An arginine on a helix of phenol hydroxylase, a gammaproteobacterial protein, lay amid the hydrophobic and acidic residues of the site addressed here by a 125-residue nanobody. All structures and outcomes below were computed, and although plausible, none was verified by experiment.

Target sequence: MMVNSNVESDEPIKQAHFVHVTGILKNKFVEFDYSIGTPTLYVELVLPFKQFRQFCIKHDVEELTTEQQHEVELDKLKWRHGQLD

Starting nanobody sequence: QVQLVESGGGLVQTGGSLRLSCAASGRSLLGYSMGWFRQAPGKEREFVSSIKWLGGSTFYANSVKGRFTISRDNAKNTVYLQMNSLKAEDTAVYYCAARTDDDDDPSDESSYDYWGQGTQVTVSS

Predicted starting complex, target first:
């Protein structure tokens, strides 16, 4: 019986952190969608500008590409029955 | 720690165009306001242009307004300087710089904490 060694290392899986800014409130707060690994599985967050800036730096966040933004918008349309209020 | 590398410099004739790029590595540019500065031989380094970390606001030195355009593409982790209608006085080493505190004037080079090594732009007549 041939033993298949697992070539994958034990290092943590590195996942990208994504941010997509959706609004600015009262020139003081940033509204944004935040996801890890999968842009369509996001949470909606609001932070003051300084804290959002620190959040972006701390998590080394990436901005969604135009294609990713499109995928997220299509996914939202599929799930618009009361899950989103 | 963000690391900045400029590229796109070179020799160009008066009236020509160049596009400079500033690629960031080590960290995403999200959260960083970015600037371009230049230093001609025998002169002090001077402000060229800047772009805010959020909101897209841009600033330009009077000598380049209408000819240069700064932009950023955070998905590519890159800042650009499009230089059109180039003149002999635009000859300089161009530096990309980054800052995390926007309290000071964007033209104040002491407010920028991270700097690239520069790219040479030479405009010949």
């Amino acid at each position: 019986m041939m033993v298949n060694s697992n070539v994958e290392s034990d290092e943590p899986i590195k996942q990208a952190h994504f941010v997509h800014v959706t609004g600015i409130l009262k020139n003081k707060f940033v509204e944004f969608d935040y996801s890890i690994g999968t842009p369509t599985l996001y949470v909606e967050l609001v932070l003051p500008f300084k804290q959002f800036r620190q959040f972006c730096i701390k998590h080394d966040v990436e901005e969604l590409t135009t294609e990713q933004q499109h995928e997220v918008e299509l996914d939202k349309l599929k799930w618009r029955h009361g899950q989103l209020d | 720690q963000v690391q900045l590398v400029e590229s796109g410099g070179g020799l160009v004739q008066t009236g020509g165009s160049l596009r400079l790029s500033c690629a960031a590595s080590g960290r995403s540019l999200l959260g960083y306001s970015m600037g371009w500065f230049r230093q001609a031989p025998g002169k002090e380094r001077e402000f060229v242009s800047s772009i805010k970390w959020l909101g897209g606001s841009t600033f330009y030195a009077n000598s380049v307004k209408g000819r240069f355009t700064i932009s950023r593409d955070n998905a590519k982790n890159t800042v650009y300087l499009q230089m059109n209608s180039l003149k002999a006085e635009d000859t300089a080493v161009y530096y990309c710089a980054a800052r995390t505190d926007d309290d000071d004037d964007p033209s104040d080079e002491s407010s920028y904490d991270y700097w690239g090594q520069g790219t040479q732009v030479t405009v010949s007549s």

Nanobody residues were numbered sequentially, without an antibody scheme. Initially, the target's Arg53 was held by the backbones of nanobody Gly31, Arg99 and Thr100 and by a salt bridge with Asp102. In CDR2, nanobody Trp53 lay against target Phe52 and Arg53, and Leu54 against Phe49 and Phe52. CDR1 ran past the helix to the target loop spanning Asp60 to Glu63. Each mutation was made in the nanobody and compared with the reference, the best design up to that point.

## Mutant p.Ser28Asn

The CDR1 mutation p.Ser28Asn increased predicted affinity. Serine had touched target Asp60, bound it through its own backbone and hydrogen-bonded to the Val61 backbone. Asparagine gave up the Val61 bond but added hydrogen bonds to the backbone and side chain of Asp60, and rested against Val61 and Glu62. Nearby, nanobody Arg27 gained contact with Asp60, while Leu30 lost Glu62. A neutral amide donor probably suited this acidic loop, and the mutant became the reference.

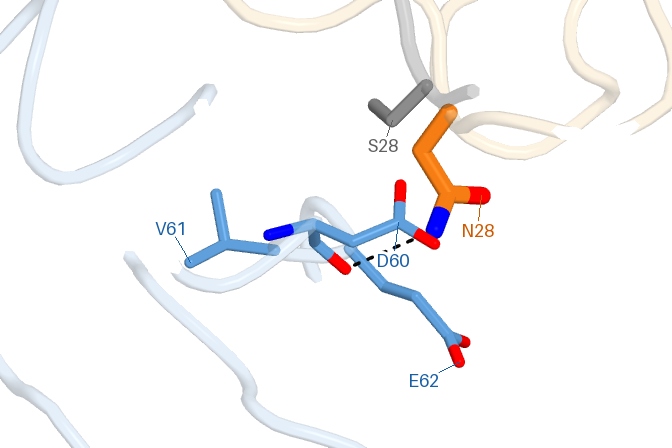
Mutation p.Ser28Asn, with the old side chain in gray, the new one in orange, and target Asp60, Val61 and Glu62 in blue. Each close-up shows one of several predicted models, with close polar atoms joined by dashes; only those that persist from model to model count as bonds in the text.

## Mutant p.Thr100Ser

With p.Thr100Ser in CDR3, predicted affinity decreased sharply. Threonine had lain against target Ile57 while its backbone bound Arg53, and the mutant could not be placed reliably on the target. Serine lacks threonine's methyl group, which may have supplied both hydrophobic contact and conformational restraint.

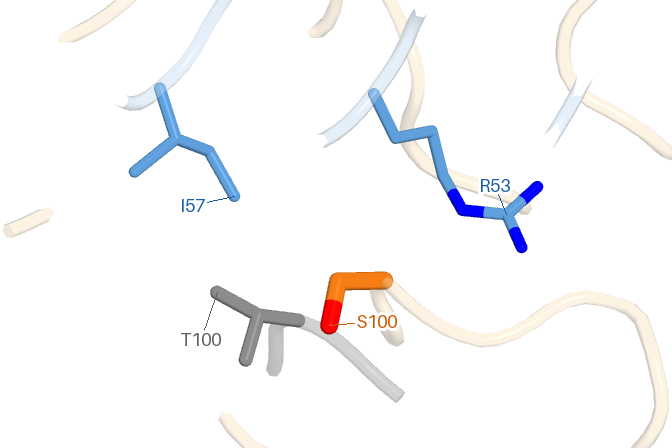
Mutation p.Thr100Ser beside target Arg53 and Ile57.

## Mutant p.Leu30Asn

Predicted affinity was essentially unchanged by p.Leu30Asn in CDR1. Leucine had touched target Cys56 and Val61; asparagine kept only Val61 and hydrogen-bonded to its backbone. Nanobody Asn28 also bound that backbone, Tyr32 reached target Ile57, and Trp53 reached Cys56. These gains may have offset the lost hydrophobic contact. Leu30 was retained.

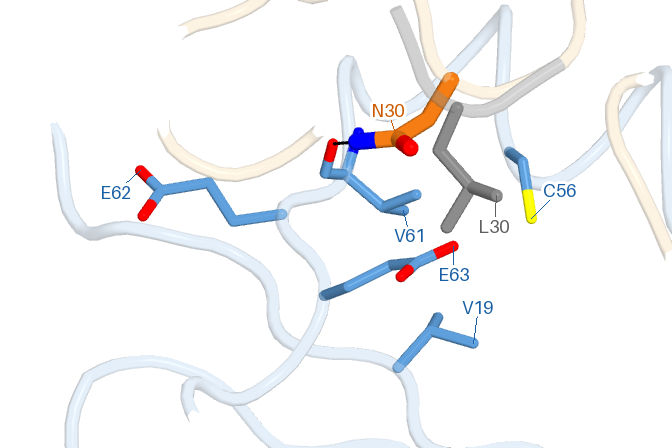
Mutation p.Leu30Asn among target Val19, Cys56, Val61, Glu62 and Glu63.

## Mutant p.Thr100Gln

The mutation p.Thr100Gln caused a large decrease in predicted affinity. No dependable binding arrangement emerged to replace threonine's contacts with target Arg53 and Ile57. Since both smaller serine and longer glutamine fared badly, the position appeared to favor a compact, β-branched side chain.

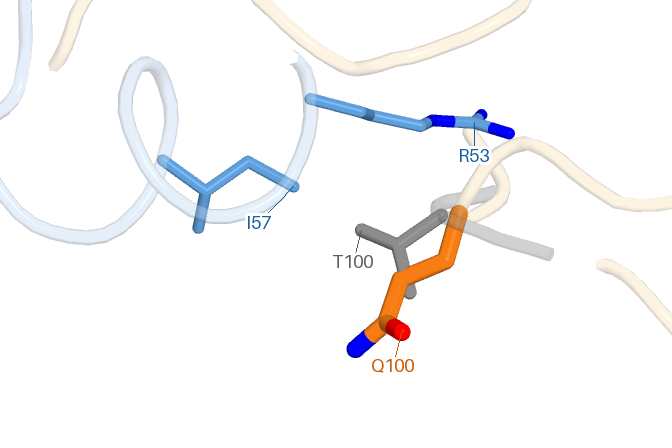
Mutation p.Thr100Gln, overlaid on the reference pose, with target Arg53 and Ile57.

## Mutant p.Asn28Tyr

For p.Asn28Tyr, predicted affinity decreased steeply. The binding geometry became uncertain, so no new contacts could be assigned. A bulky ring was probably unable to reproduce the close hydrogen bonding between asparagine and target Asp60.

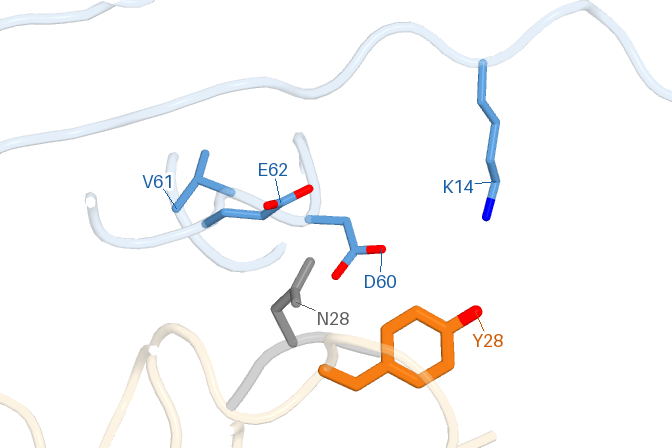
Mutation p.Asn28Tyr, overlaid on the reference pose, with target Lys14, Asp60, Val61 and Glu62.

## Mutant p.Arg99Gln

A large decrease in predicted affinity followed p.Arg99Gln in CDR3, and the complex could not be modelled with confidence. Arginine had bound target Arg53 only through its backbone, which glutamine shares, so the contacts did not explain the loss. Its side chain may have supported the shape of the otherwise acidic CDR3.

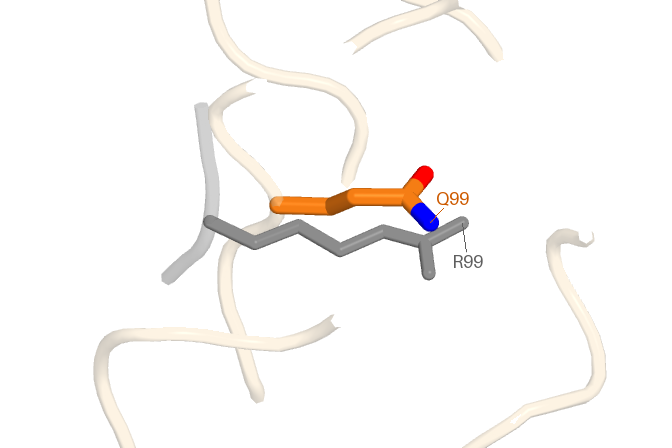
Mutation p.Arg99Gln, with no target residue close enough to be drawn.

## Mutant p.Leu30Ile

Introducing p.Leu30Ile decreased predicted affinity greatly. Leucine's fit against target Cys56 and Val61 gave way to an ill-defined complex. Because polar asparagine had been tolerated, shape was a likelier cause than hydrophobicity: isoleucine, unlike either residue, branches next to the backbone.

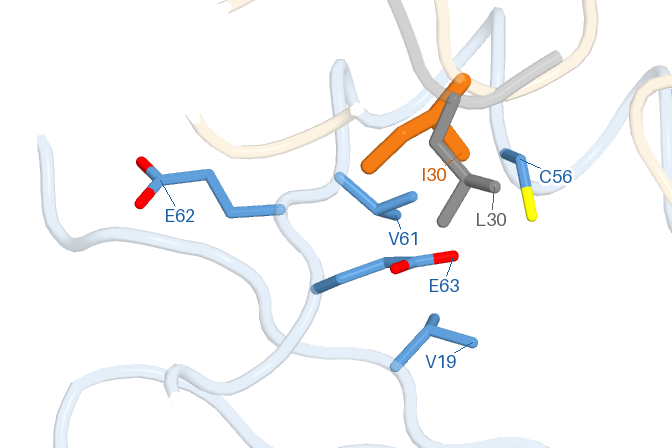
Mutation p.Leu30Ile among target Val19, Cys56, Val61, Glu62 and Glu63.

## Mutant p.Leu30Tyr

With p.Leu30Tyr, predicted affinity increased. Tyrosine preserved leucine's contacts with target Cys56 and Val61 and extended to Val19 on a strand, Phe52 on the helix and Glu63 in the loop. The ring presumably covered this largely hydrophobic patch more fully, without branching near the backbone. This mutant, also carrying Asn28, became the reference.

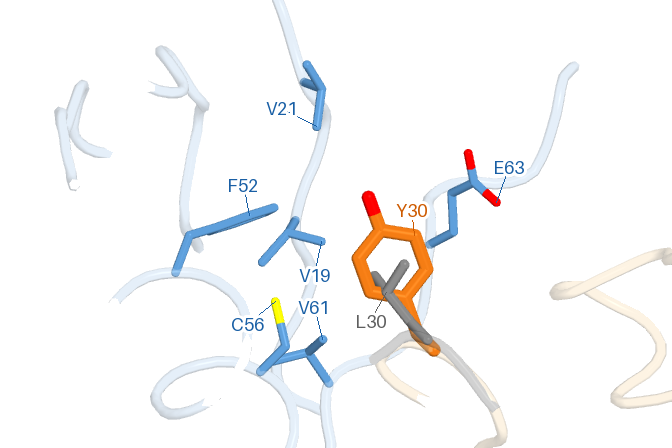
Mutation p.Leu30Tyr among target Val19, Val21, Phe52, Cys56, Val61 and Glu63.

## Mutant p.Asp101Thr

The CDR3 mutation p.Asp101Thr left predicted affinity about level. Aspartate and threonine each only grazed target Arg53, suggesting that the charge here contributed little. The mutation was not carried forward.

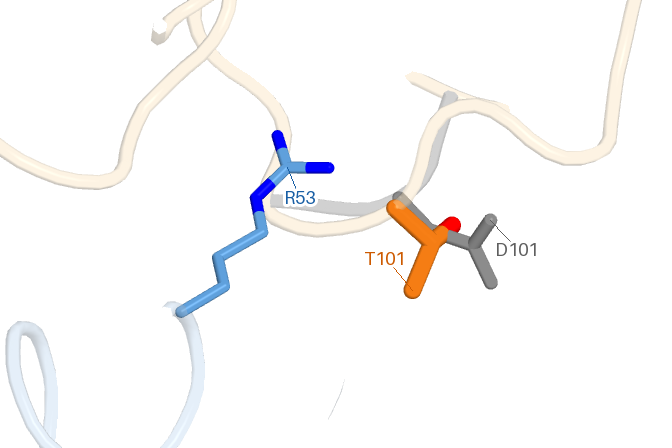
Mutation p.Asp101Thr near target Arg53.

## Mutant p.Ser33Glu

Predicted affinity decreased with p.Ser33Glu in CDR1. In the reference, serine hydrogen-bonded to target Arg53, whereas glutamate made only marginal contact. Despite its complementary charge, the longer side chain apparently could not adopt a useful geometry beside the arginine.

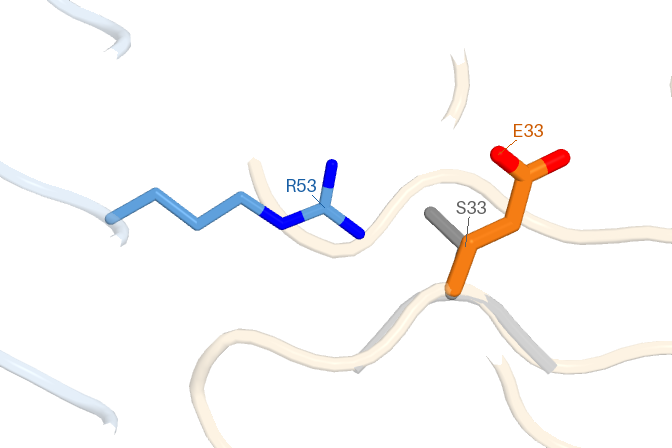
Mutation p.Ser33Glu near target Arg53.

## Mutant p.Asn28Asp

The mutation p.Asn28Asp decreased predicted affinity severely and left the nanobody without a well-defined position. Asparagine had hydrogen-bonded to target Asp60 and touched Val61. Aspartate is almost the same size, but lacks the side-chain donor and would bring negative charge toward Asp60, Glu62 and Glu63, which probably accounted for the loss.

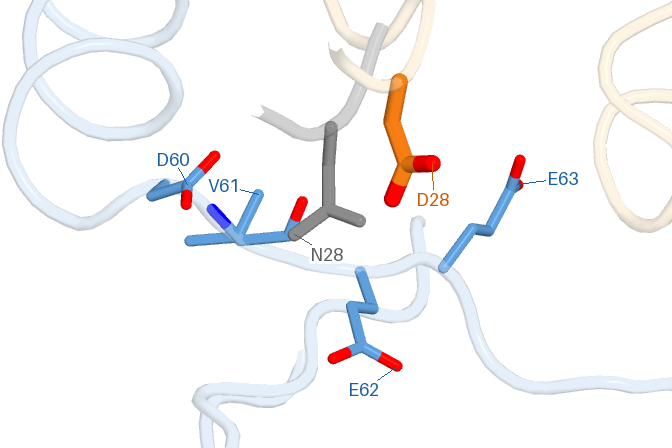
Mutation p.Asn28Asp beside target Asp60, Val61, Glu62 and Glu63.

## Mutant p.Asp103Glu

Little change in predicted affinity accompanied p.Asp103Glu in CDR3. Aspartate formed a salt bridge with target Lys50 in the reference, while glutamate made no persistent contact with the target. That bridge therefore seemed dispensable, though Asp103 was retained.

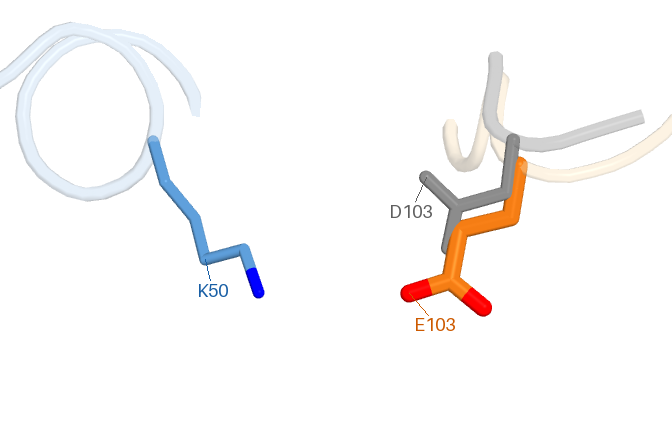
Mutation p.Asp103Glu near target Lys50.

## Mutant p.Ser33Phe

For p.Ser33Phe, the decrease in predicted affinity was large. Serine's hydrogen bond to target Arg53 disappeared, and phenylalanine found no lasting contact. The backbones of nanobody Gly31 and Arg99 also released Arg53, while framework Ala75 newly touched target Thr65. The ring may have crowded the arginine's binding site and shifted the nanobody.

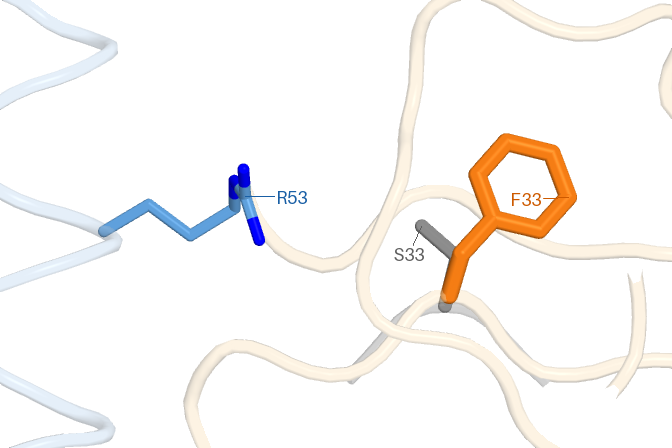
Mutation p.Ser33Phe near target Arg53.

## Mutant p.Ser33Trp

Predicted affinity decreased markedly with p.Ser33Trp. Tryptophan did not engage the target stably, and target Arg53 lost its hydrogen bonds with both Ser33 and the nanobody's Arg99 backbone. Every larger replacement tried here was unfavorable, consistent with room for only a small side chain.

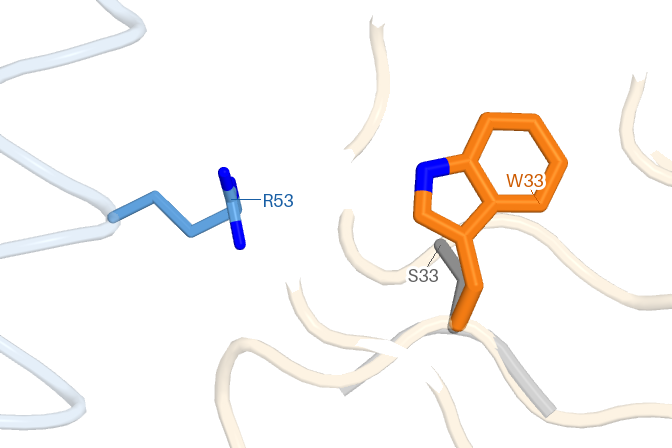
Mutation p.Ser33Trp near target Arg53.

## Mutant p.Asn28His

After p.Asn28His, predicted affinity decreased substantially, and no trustworthy model of the complex was obtained. Histidine can donate hydrogen bonds, but its ring probably could not match the geometry of asparagine against target Asp60. Among the residues tried here, only the small, neutral, polar serine and asparagine were accommodated.

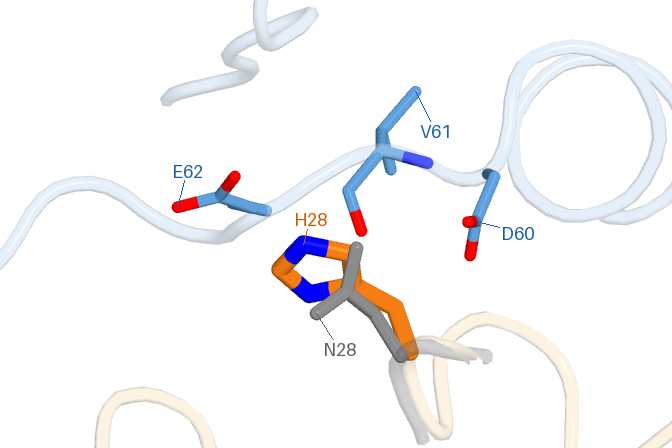
Mutation p.Asn28His, overlaid on the reference pose, with target Asp60, Val61 and Glu62.

## Mutant p.Gly31Ala

The CDR1 mutation p.Gly31Ala produced an increase in predicted affinity. Alanine retained glycine's backbone hydrogen bond to target Arg53 and added contacts with Cys56 and Ile57. Its methyl group probably filled a small gap against the helix and may also have stiffened the loop. The mutant became the reference, carrying Asn28 and Tyr30 with it.

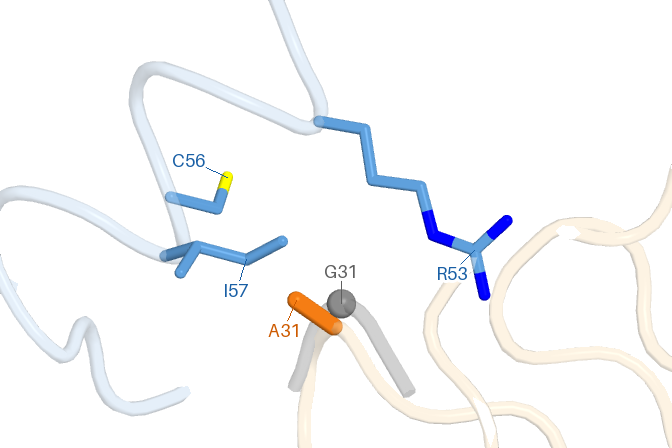
Mutation p.Gly31Ala beside target Arg53, Cys56 and Ile57.

## Mutant p.Tyr30Ile

With p.Tyr30Ile, predicted affinity decreased. Isoleucine kept tyrosine's contacts with target Val61 and Glu63 but lost Val19, Phe52 and Cys56. Framework Asn74 settled against target Glu63, and the salt bridge from nanobody Asp103 to Lys50 disappeared. Isoleucine was thus unfavorable in both backgrounds, probably because its shape covered the patch poorly. Tyr30 was retained.

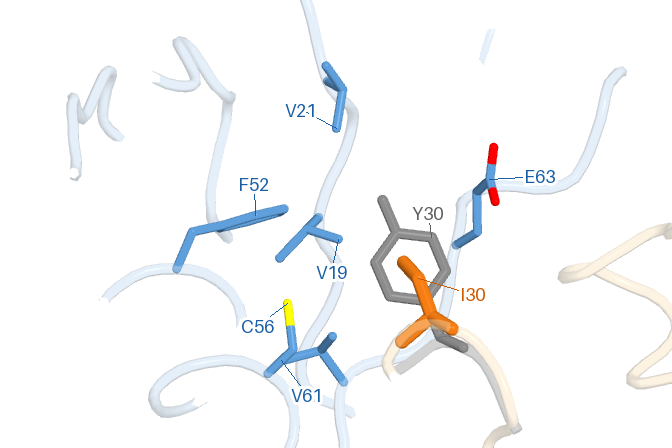
Mutation p.Tyr30Ile among target Val19, Val21, Phe52, Cys56, Val61 and Glu63.

## Final design and preferences of the site

The best design combined p.Ser28Asn, p.Leu30Tyr and p.Gly31Ala, all in CDR1. Its predicted affinity was far higher than that of the starting nanobody, and its interface was modelled with confidence.

Final nanobody sequence: QVQLVESGGGLVQTGGSLRLSCAASGRNLYAYSMGWFRQAPGKEREFVSSIKWLGGSTFYANSVKGRFTISRDNAKNTVYLQMNSLKAEDTAVYYCAARTDDDDDPSDESSYDYWGQGTQVTVSS

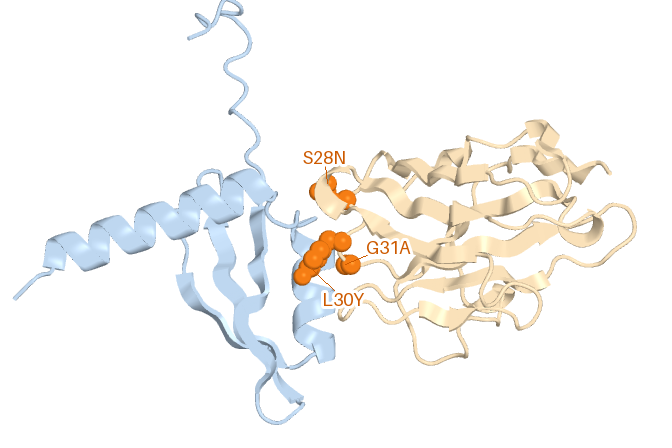
The final complex, with the target in pale blue, the nanobody in pale orange, and side chains differing from the start as orange spheres.

The predictions favored a binder that surrounded target Arg53 with backbone hydrogen bonds from positions 31, 99 and 100, a small hydroxyl side chain at 33 and a salt bridge from Asp102. At the target's acidic loop, they favored a compact, neutral donor, Asn28, facing Asp60. The hydrophobic surface was best served by Tyr30 across target Val19, Phe52, Cys56 and Val61, by Ala31 against Cys56 and Ile57, and by Thr100 against Ile57. Nanobody Arg27, Trp53, Leu54 and Asn74 completed the interface but, like Asp102, were never varied.

Conservative changes at nanobody positions 101 and 103 made little difference. The predictions argued against rings or negative charge at 28, isoleucine at 30, larger side chains at 33, and the tested replacements of Arg99 and Thr100. Overall, they favored adding hydrophobic contact where there was room, while preserving the close polar fit around target Arg53 and Asp60.